# Mutating a minibinder against a Suessiales glutaredoxin domain-containing protein

Target, a glutaredoxin domain-containing protein from Suessiales: MACVAAMLRVPQRIGAQRVFGRTPAPRFCTSSLPVVEKATSLIKDHGCVIFSKSTCPFCALAKTAIQDDLGAKCHVLELDRDLDFKDMDTLQNHFLSTTGARSVPRVFIGGKFVGGGSEVSELHSSGQLKGMLEKVGAL

Starting minibinder, 94 residues: SDDDDVSEELMEELRKMIREMLRPFAKKNPKLFRRYMRRRFRRRFRRRNRRRNDDDFIDEAIKEFADMMLPEARTMLRSGATKEEIIQWVKDAG

Co-folded model of the target and the binder:
């Protein structure tokens, strides 16, 4: 998991010149962890994704609203069954950084984070959840 | 030793954590919570029990969720997970 200095792209200079030629490698981490890459791909490739734990009551409530009540097509990754503890911890730390909490469920619709169990319950009760799922083709 | 090892202090702590996470959610979203519980635990929630008051229903739900989560916590402990990892695993379920 070490960061590696490499002779790759000069970064994103905000208007810094981008010269075609030999440049010293900017420092970058090869740090994109496989489980984070997997989660990112799932979010990108599916209209609805639930990151879940199979023993989590709040996850079960979100699945009930999305899959059972609405019948939506939604990809579920079960962190506690599909990942080991280290990958699970890594992914949940990633969600802390990107969504504000480690907790499950983490629900993504149309590539965007929509919330955890409470937020999904509210969207469902208000009727908004159905429209969101229809917009992305999950219904 | 038997399956009731010296880790029972951890299990009791986890049970309390489950209670604290579940009660506020059940109070905030009682209709969805009751629907999930009836669907998921049909054997335990017979027709006669459908009329339980909210406090009794929540207490049964806490017991059921503990029955579901604590065996997994024991498995994690046996597989080498630290107490801190298991506690965080339970926190992250809420």
């Amino acid at each position: 998991m070490a960061c590696v200095a490499a002779m790759l792209r000069v970064p994103q200079r905000i208007g810094a010149q981008r010269v075609f030629g030999r440049t010293p490698a900017p420092r970058f981490c090869t740090s994109s962890l496989p489980v984070v890459e997997k989660a990112t791909s799932l979010i990108k490739d599916h209209g609805c994704v639930i990151f879940s734990k199979s023993t989590c009551p709040f996850c079960a409530l979100a699945k009930t609203a999305i899959q059972d009540d609405l019948g939506a097509k939604c990809h579920v990754l079960e962190l506690d069954r599909d990942l080991d503890f280290k990958d699970m911890d890594t992914l949940q730390n990633h969600f802390l950084s990107t969504t504000g909490a480690r907790s499950v469920p983490r629900v993504f619709i149309g590539g965007k984070f929509v919330g955890g169990g409470s937020e999904v319950s509210e969207l469902h009760s208000s009727g908004q959840l159905k429209g969101m799922l229809e917009k992305v083709g999950a219904l | 030793s038997d399956d009731d090892d010296v880790s029972e202090e951890l299990m009791e702590e986890l049970r309390k954590m489950i209670r604290e996470m579940l009660r506020p959610f059940a109070k905030k979203n009682p209709k969805l919570f009751r629907r999930y519980m009836r669907r998921r635990f049909r054997r335990r929630f017979r027709r006669r029990n459908r009329r339980r008051n909210d406090d009794d229903f929540i207490d049964e739900a806490i017991k059921e969720f503990a029955d579901m989560m604590l065996p997994e916590a024991r498995t994690m402990l046996r597989s080498g997970a630290t107490k801190e990892e298991i506690i965080q695993w339970v926190k992250d379920a809420g």

The target site includes a hydrophobic patch (Pro57, Phe58, Ala60, Leu61), acidic Asp68 and Asp69, loops bearing Lys53 and Ser103, and a helix spanning Gly117 to Ser125. All structures and binding effects here are model predictions, not experimental findings. Each round mutates the template, the best design so far.

## Round 1: lysine 28 to arginine, glycine 94 to asparagine

Binder Lys28, in helix 1, has no steady contact, while terminal Gly94 grazes target Phe58, Ser103 and Val104. The mutations yield a binder predicted to grip more firmly, which becomes the template. Arg28 brushes target Glu122 and Ser125. Asn94 rests against target Phe58 and hydrogen-bonds to Ser103, Val104 and Ser118. Either mutation could be responsible.

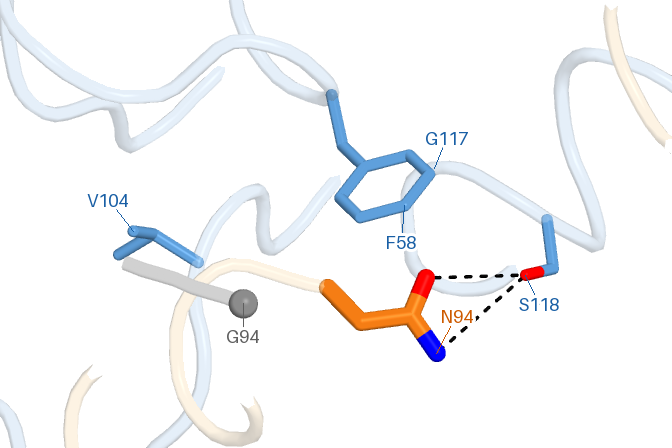
Glycine 94 to asparagine near target Phe58, Val104 and Ser118, with the old residue gray, the new orange and the target blue. The close-ups each come from a single predicted structure, whose polar contacts are dashed; the discussion ignores those that don't recur across predictions.

## Round 2: methionine 69 to phenylalanine

Binder Met69, in helix 4, lies against target Pro57. Phenylalanine appears to impair predicted binding and is dropped. The variant cannot be placed reliably; a rigid ring may fit poorly where flexible methionine adapts.

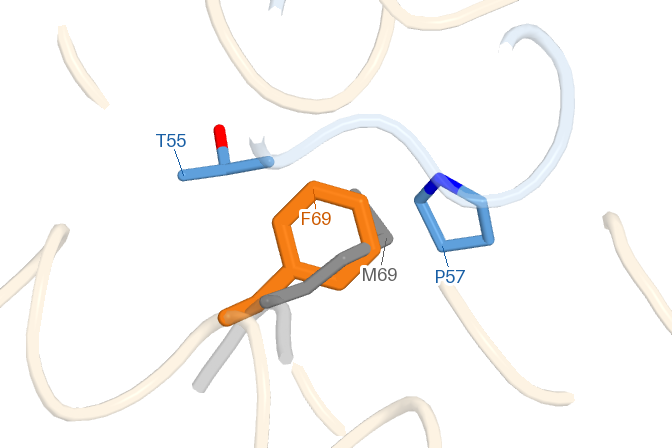
Methionine 69 to phenylalanine near target Thr55 and Pro57.

## Round 3: phenylalanine 25 to methionine

Binder Phe25, in helix 1, contacts target Phe58 and Ser118. Against the template, the methionine variant is predicted to bind tighter and is kept. Met25 retains both partners. Binder Asn29 and Leu32 reach target His124, and binder Ala93 meets target Phe58, while binder Leu22 leaves target Pro57. A slimmer side chain may let its neighbors settle.

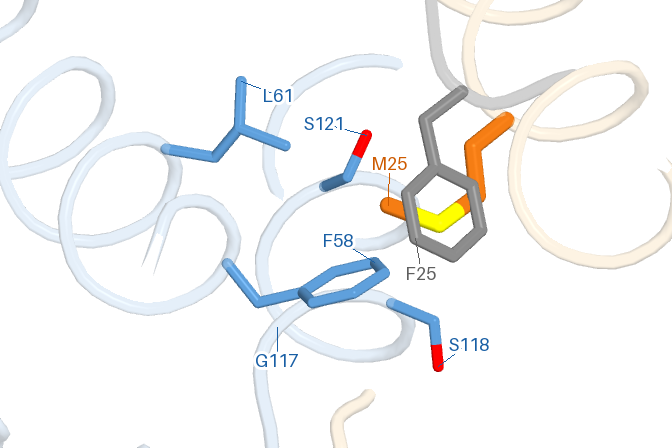
Phenylalanine 25 to methionine near target Phe58, Leu61 and Ser118.

## Round 4: tyrosine 36 to asparagine

Binder Tyr36, in helix 2, covers target Ala60 and Thr64. The asparagine variant's computed binding is far weaker than the template's, so tyrosine stays. Its placement is uncertain; in this template, removing the ring may leave a gap.

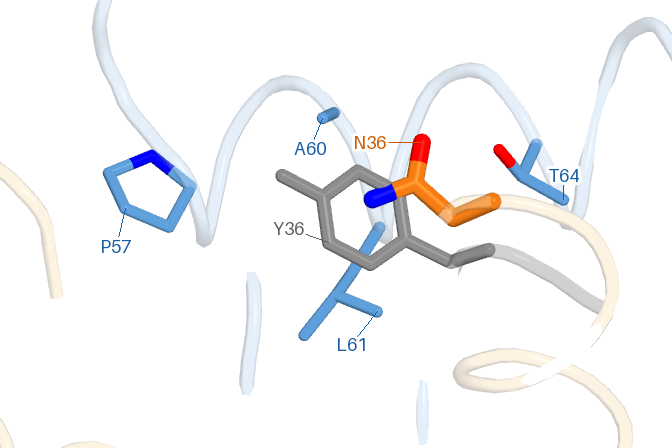
Tyrosine 36 to asparagine near target Ala60, Leu61 and Thr64.

## Round 5: leucine 32 to arginine

Binder Leu32, in helix 2, nestles among target Leu61, Thr64, Ala65 and His124. Arginine yields a binder expected to grip far less firmly and is discarded. No dependable arrangement emerges, perhaps because a long, charged side chain suits this largely nonpolar niche poorly.

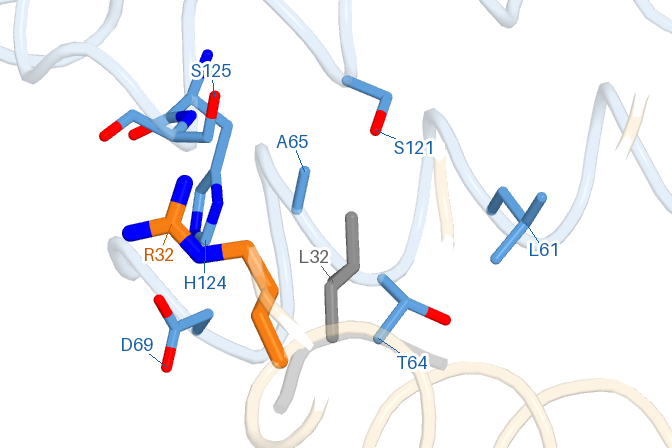
Leucine 32 to arginine, laid onto the earlier design's pose, near target Leu61, Ala65 and His124.

## Round 6: leucine 32 to methionine, arginine 35 to lysine

Binder Leu32 fills that same niche. Binder Arg35, one turn along, touches target Thr64, hydrogen-bonds to the Asp68 backbone and forms a salt bridge with Asp69. Together the mutations appear to impair predicted binding severely, and neither is kept. The geometry is unresolved. Losing leucine's branched shape, arginine's broader hydrogen bonding, or both could be the cause.

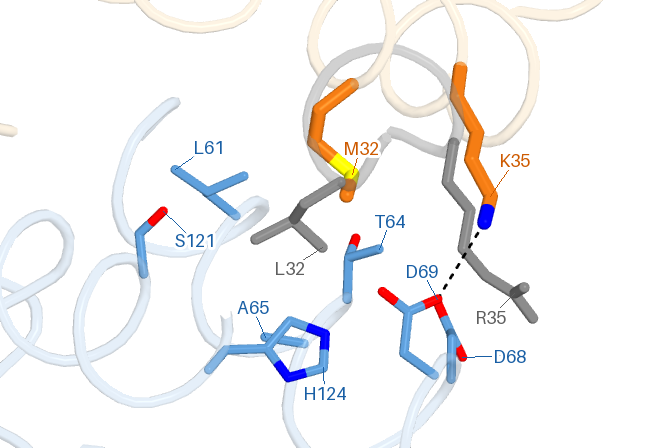
Leucine 32 to methionine and arginine 35 to lysine near target Leu61, Thr64 and Asp69.

## Round 7: aspartate 92 to tyrosine

Binder Asp92, in helix 5, only skims target Ser103. Relative to the template, the tyrosine variant is predicted to bind far more weakly and is dropped. Tyr92 leans on target Ser103 and hydrogen-bonds to it through its backbone, but binder Asn29 loses hydrogen bonds to target Ser121 and His124. Accommodating the ring may disturb distant contacts.

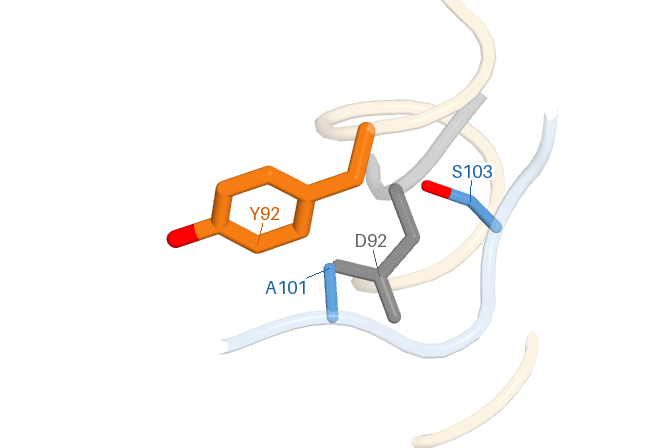
Aspartate 92 to tyrosine near target Ala101 and Ser103.

## Round 8: tyrosine 36 to asparagine, asparagine 94 to glycine

Binder Tyr36 covers target Ala60 and Thr64, and binder Asn94 rests against target Phe58. This variant's modelled binding is stronger than the template's, and both mutations carry forward.

The binder shifts. Asn36 contacts target Thr64 and hydrogen-bonds to Asp69, while the restored Gly94 makes backbone hydrogen bonds with target Gly117, Ser118 and Glu119. Target Phe58 exchanges binder Leu22 and Met25 for Ile18. Because Asn36 alone fares badly, its effect depends on position 94. Glycine's flexibility may let the terminus reach the exposed amides at the start of the target helix, favoring a pose that accommodates Asn36.

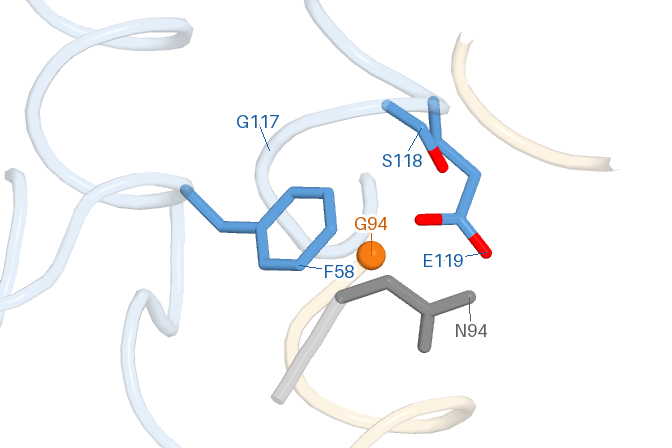
Asparagine 94 to glycine near target Phe58, Gly117, Ser118 and Glu119.

## Round 9: aspartate 92 to asparagine

Binder Asp92 now touches target Ala101, and its backbone hydrogen-bonds to target Arg106. Asparagine yields a binder predicted to grip far less firmly and is rejected. The variant has no reliable placement. Since size hardly changes, the negative charge may matter, perhaps by attracting target Arg106.

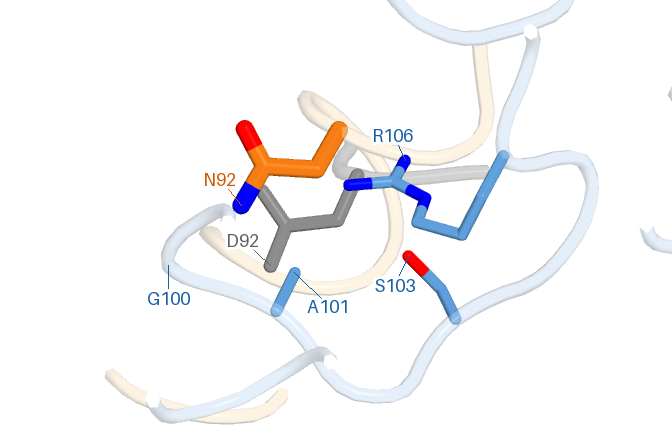
Aspartate 92 to asparagine near target Ala101, Ser103 and Arg106.

## Round 10: phenylalanine 33 to tyrosine

Binder Phe33, in helix 2, lacks a steady target partner. Tyrosine appears to improve predicted binding and joins the template. Binder Tyr33 and Leu32 now meet target Leu61, and binder Leu22 and Met25 replace Ile18 and Met21 against target Phe58. The added hydroxyl may reorient the ring and so reseat both helices.

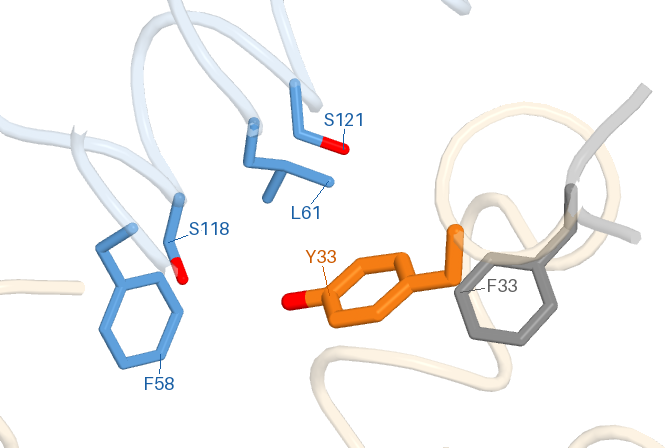
Phenylalanine 33 to tyrosine near target Phe58, Leu61 and Ser121.

## Round 11: phenylalanine 41 to tyrosine

Binder Phe41, in a loop, lies over target Pro57 and Ala60. Compared with the template, the tyrosine variant is computed to bind tighter and is adopted. Tyr41 has the same partners, so the contacts do not explain the gain.

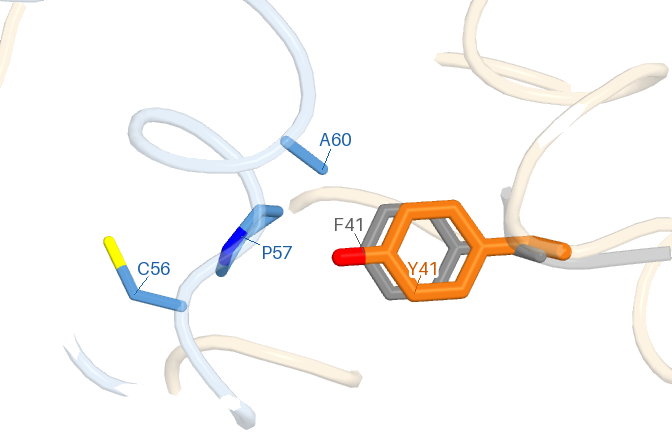
Phenylalanine 41 to tyrosine near target Cys56, Pro57 and Ala60.

## Round 12: glutamate 72 to lysine

Binder Glu72, in helix 4, forms a salt bridge with target Lys53. The lysine variant's predicted binding is far weaker than the template's, so glutamate stays. The complex is poorly defined; charge reversal probably turns attraction into repulsion.

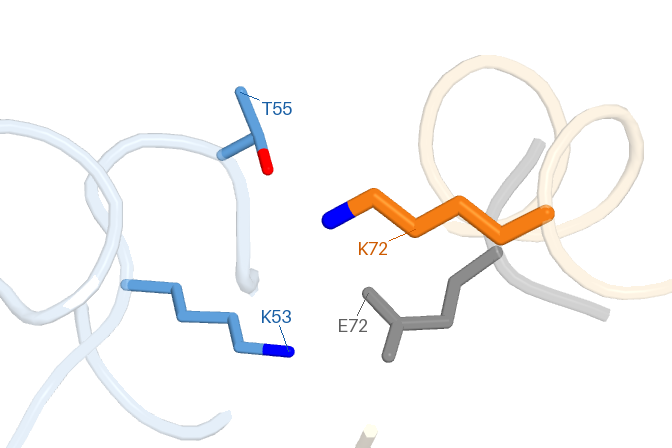
Glutamate 72 to lysine, laid onto the earlier design's pose, near target Lys53 and Thr55.

## Round 13: arginine 28 to leucine, alanine 93 to phenylalanine

Binder Arg28 forms a salt bridge with target Glu122. Binder Ala93, in helix 5, touches target Phe58 and shares a backbone hydrogen bond with Gly117. The mutations yield a binder expected to grip far less firmly, and both are dropped. Its position is uncertain. The lost charge pair and possible crowding at position 93 cannot be separated as causes.

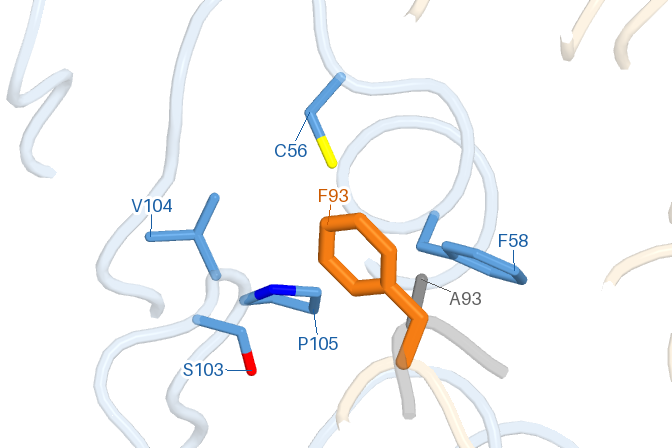
Alanine 93 to phenylalanine near target Phe58, Val104 and Pro105.

## Round 14: leucine 22 to isoleucine

Binder Leu22, in helix 1, sits against target Phe58. Isoleucine appears to have essentially no effect on predicted binding, and the template stands. Ile22 only grazes that ring, suggesting that close packing here is dispensable.

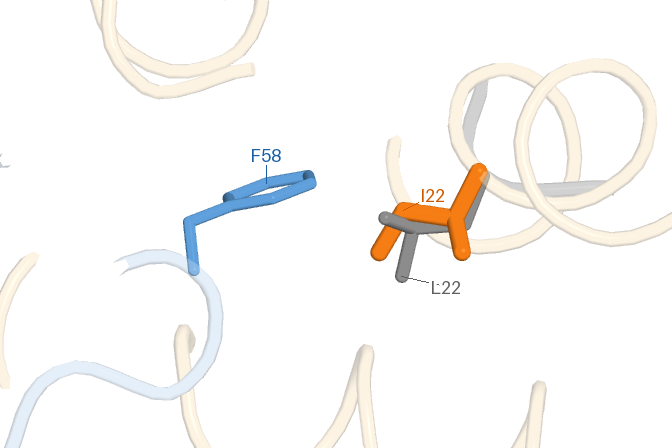
Leucine 22 to isoleucine near target Phe58.

## Round 15: aspartate 5 to proline

Binder Asp5, in the N-terminal loop, makes no lasting target contact. Set against the template, the proline variant is predicted to bind more weakly and is discarded. Pro5 also lacks a partner, but binder Arg40 loses its hydrogen bond to target Gln67. Local contacts do not explain this distant effect.

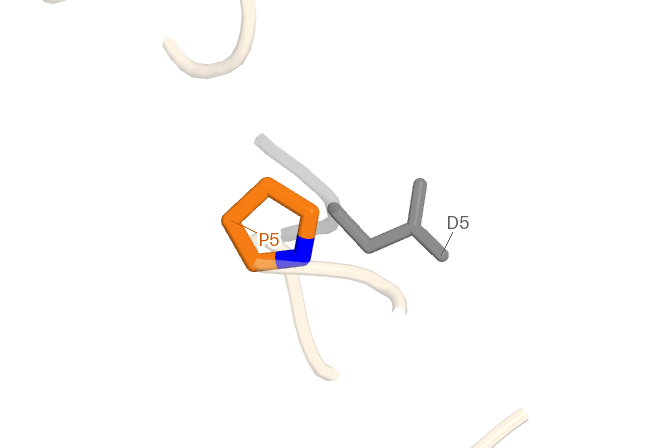
Aspartate 5 to proline, with no target residue close enough to draw.

## Round 16: asparagine 29 to histidine

Binder Asn29, in a loop, hydrogen-bonds to the backbone and side chain of target Ser121. The histidine variant's computed binding is about on par with the template's, so asparagine stays. His29 contacts target Ser121 and Glu122 and hydrogen-bonds to Glu122 and Ser125, apparently an even trade.

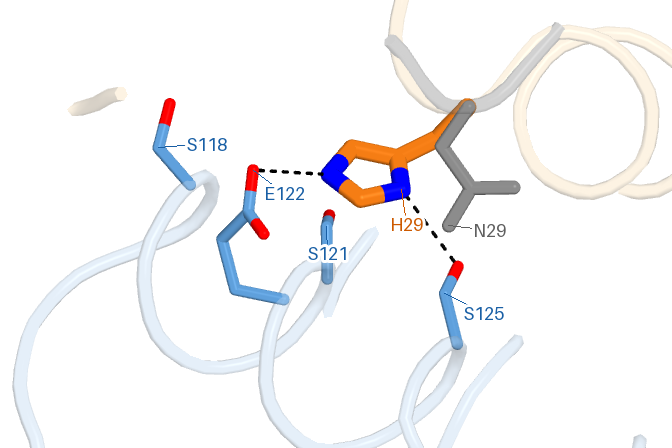
Asparagine 29 to histidine, with the old binder laid onto the new pose, near target Ser121, Glu122 and Ser125.

## Round 17: phenylalanine 65 to valine

Binder Phe65, in helix 4, spans target Pro57 and Phe58. Valine yields a binder predicted to grip far less firmly and is rejected. Val65 reaches only target Pro57. Despite some new packing elsewhere, binder Arg28 and Asn29 lose their bonds to target Glu122 and Ser121, respectively. Valine is probably too short to anchor the patch.

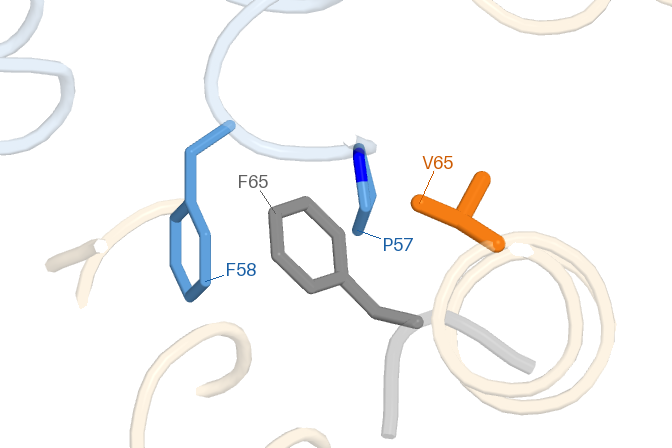
Phenylalanine 65 to valine near target Pro57 and Phe58.

## The final design

The best design comes from round 11. It differs from the start by Met25, Arg28, Tyr33, Asn36 and Tyr41, and is predicted to bind far better, through a confidently modelled interface.

Final sequence: SDDDDVSEELMEELRKMIREMLRPMAKRNPKLYRRNMRRRYRRRFRRRNRRRNDDDFIDEAIKEFADMMLPEARTMLRSGATKEEIIQWVKDAG

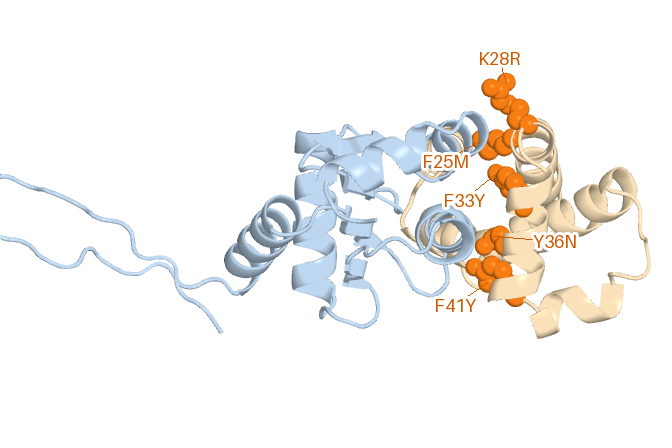
The final complex, with the target pale blue, the binder pale orange and side chains that differ from the start as orange spheres.

## What this target wants

The predictions favor hydrophobic cover for target Pro57, Phe58 and Leu61, supplied by flexible methionines at binder positions 25 and 69, leucine at 32, phenylalanine at 65 and tyrosines at 33 and 41. Complementary charges surround this core: binder Glu72 faces target Lys53, binder Arg28 faces target Glu122, and binder Arg35, Arg39 and Arg40 face target Asp68 and Asp69.

At the binder's C-terminus, the predictions favor acidic Asp92 followed by small Ala93 and Gly94, whose backbones engage the target helix at Gly117. Binder Asn36 is favored only alongside Gly94, while positions 22 and 29 tolerate isoleucine and histidine, respectively.

The binder changes to avoid, by these predictions, are arginine at 32, a small side chain at 65, a rigid ring at 69, charge reversal at 72, loss of aspartate at 92 and proline at 5.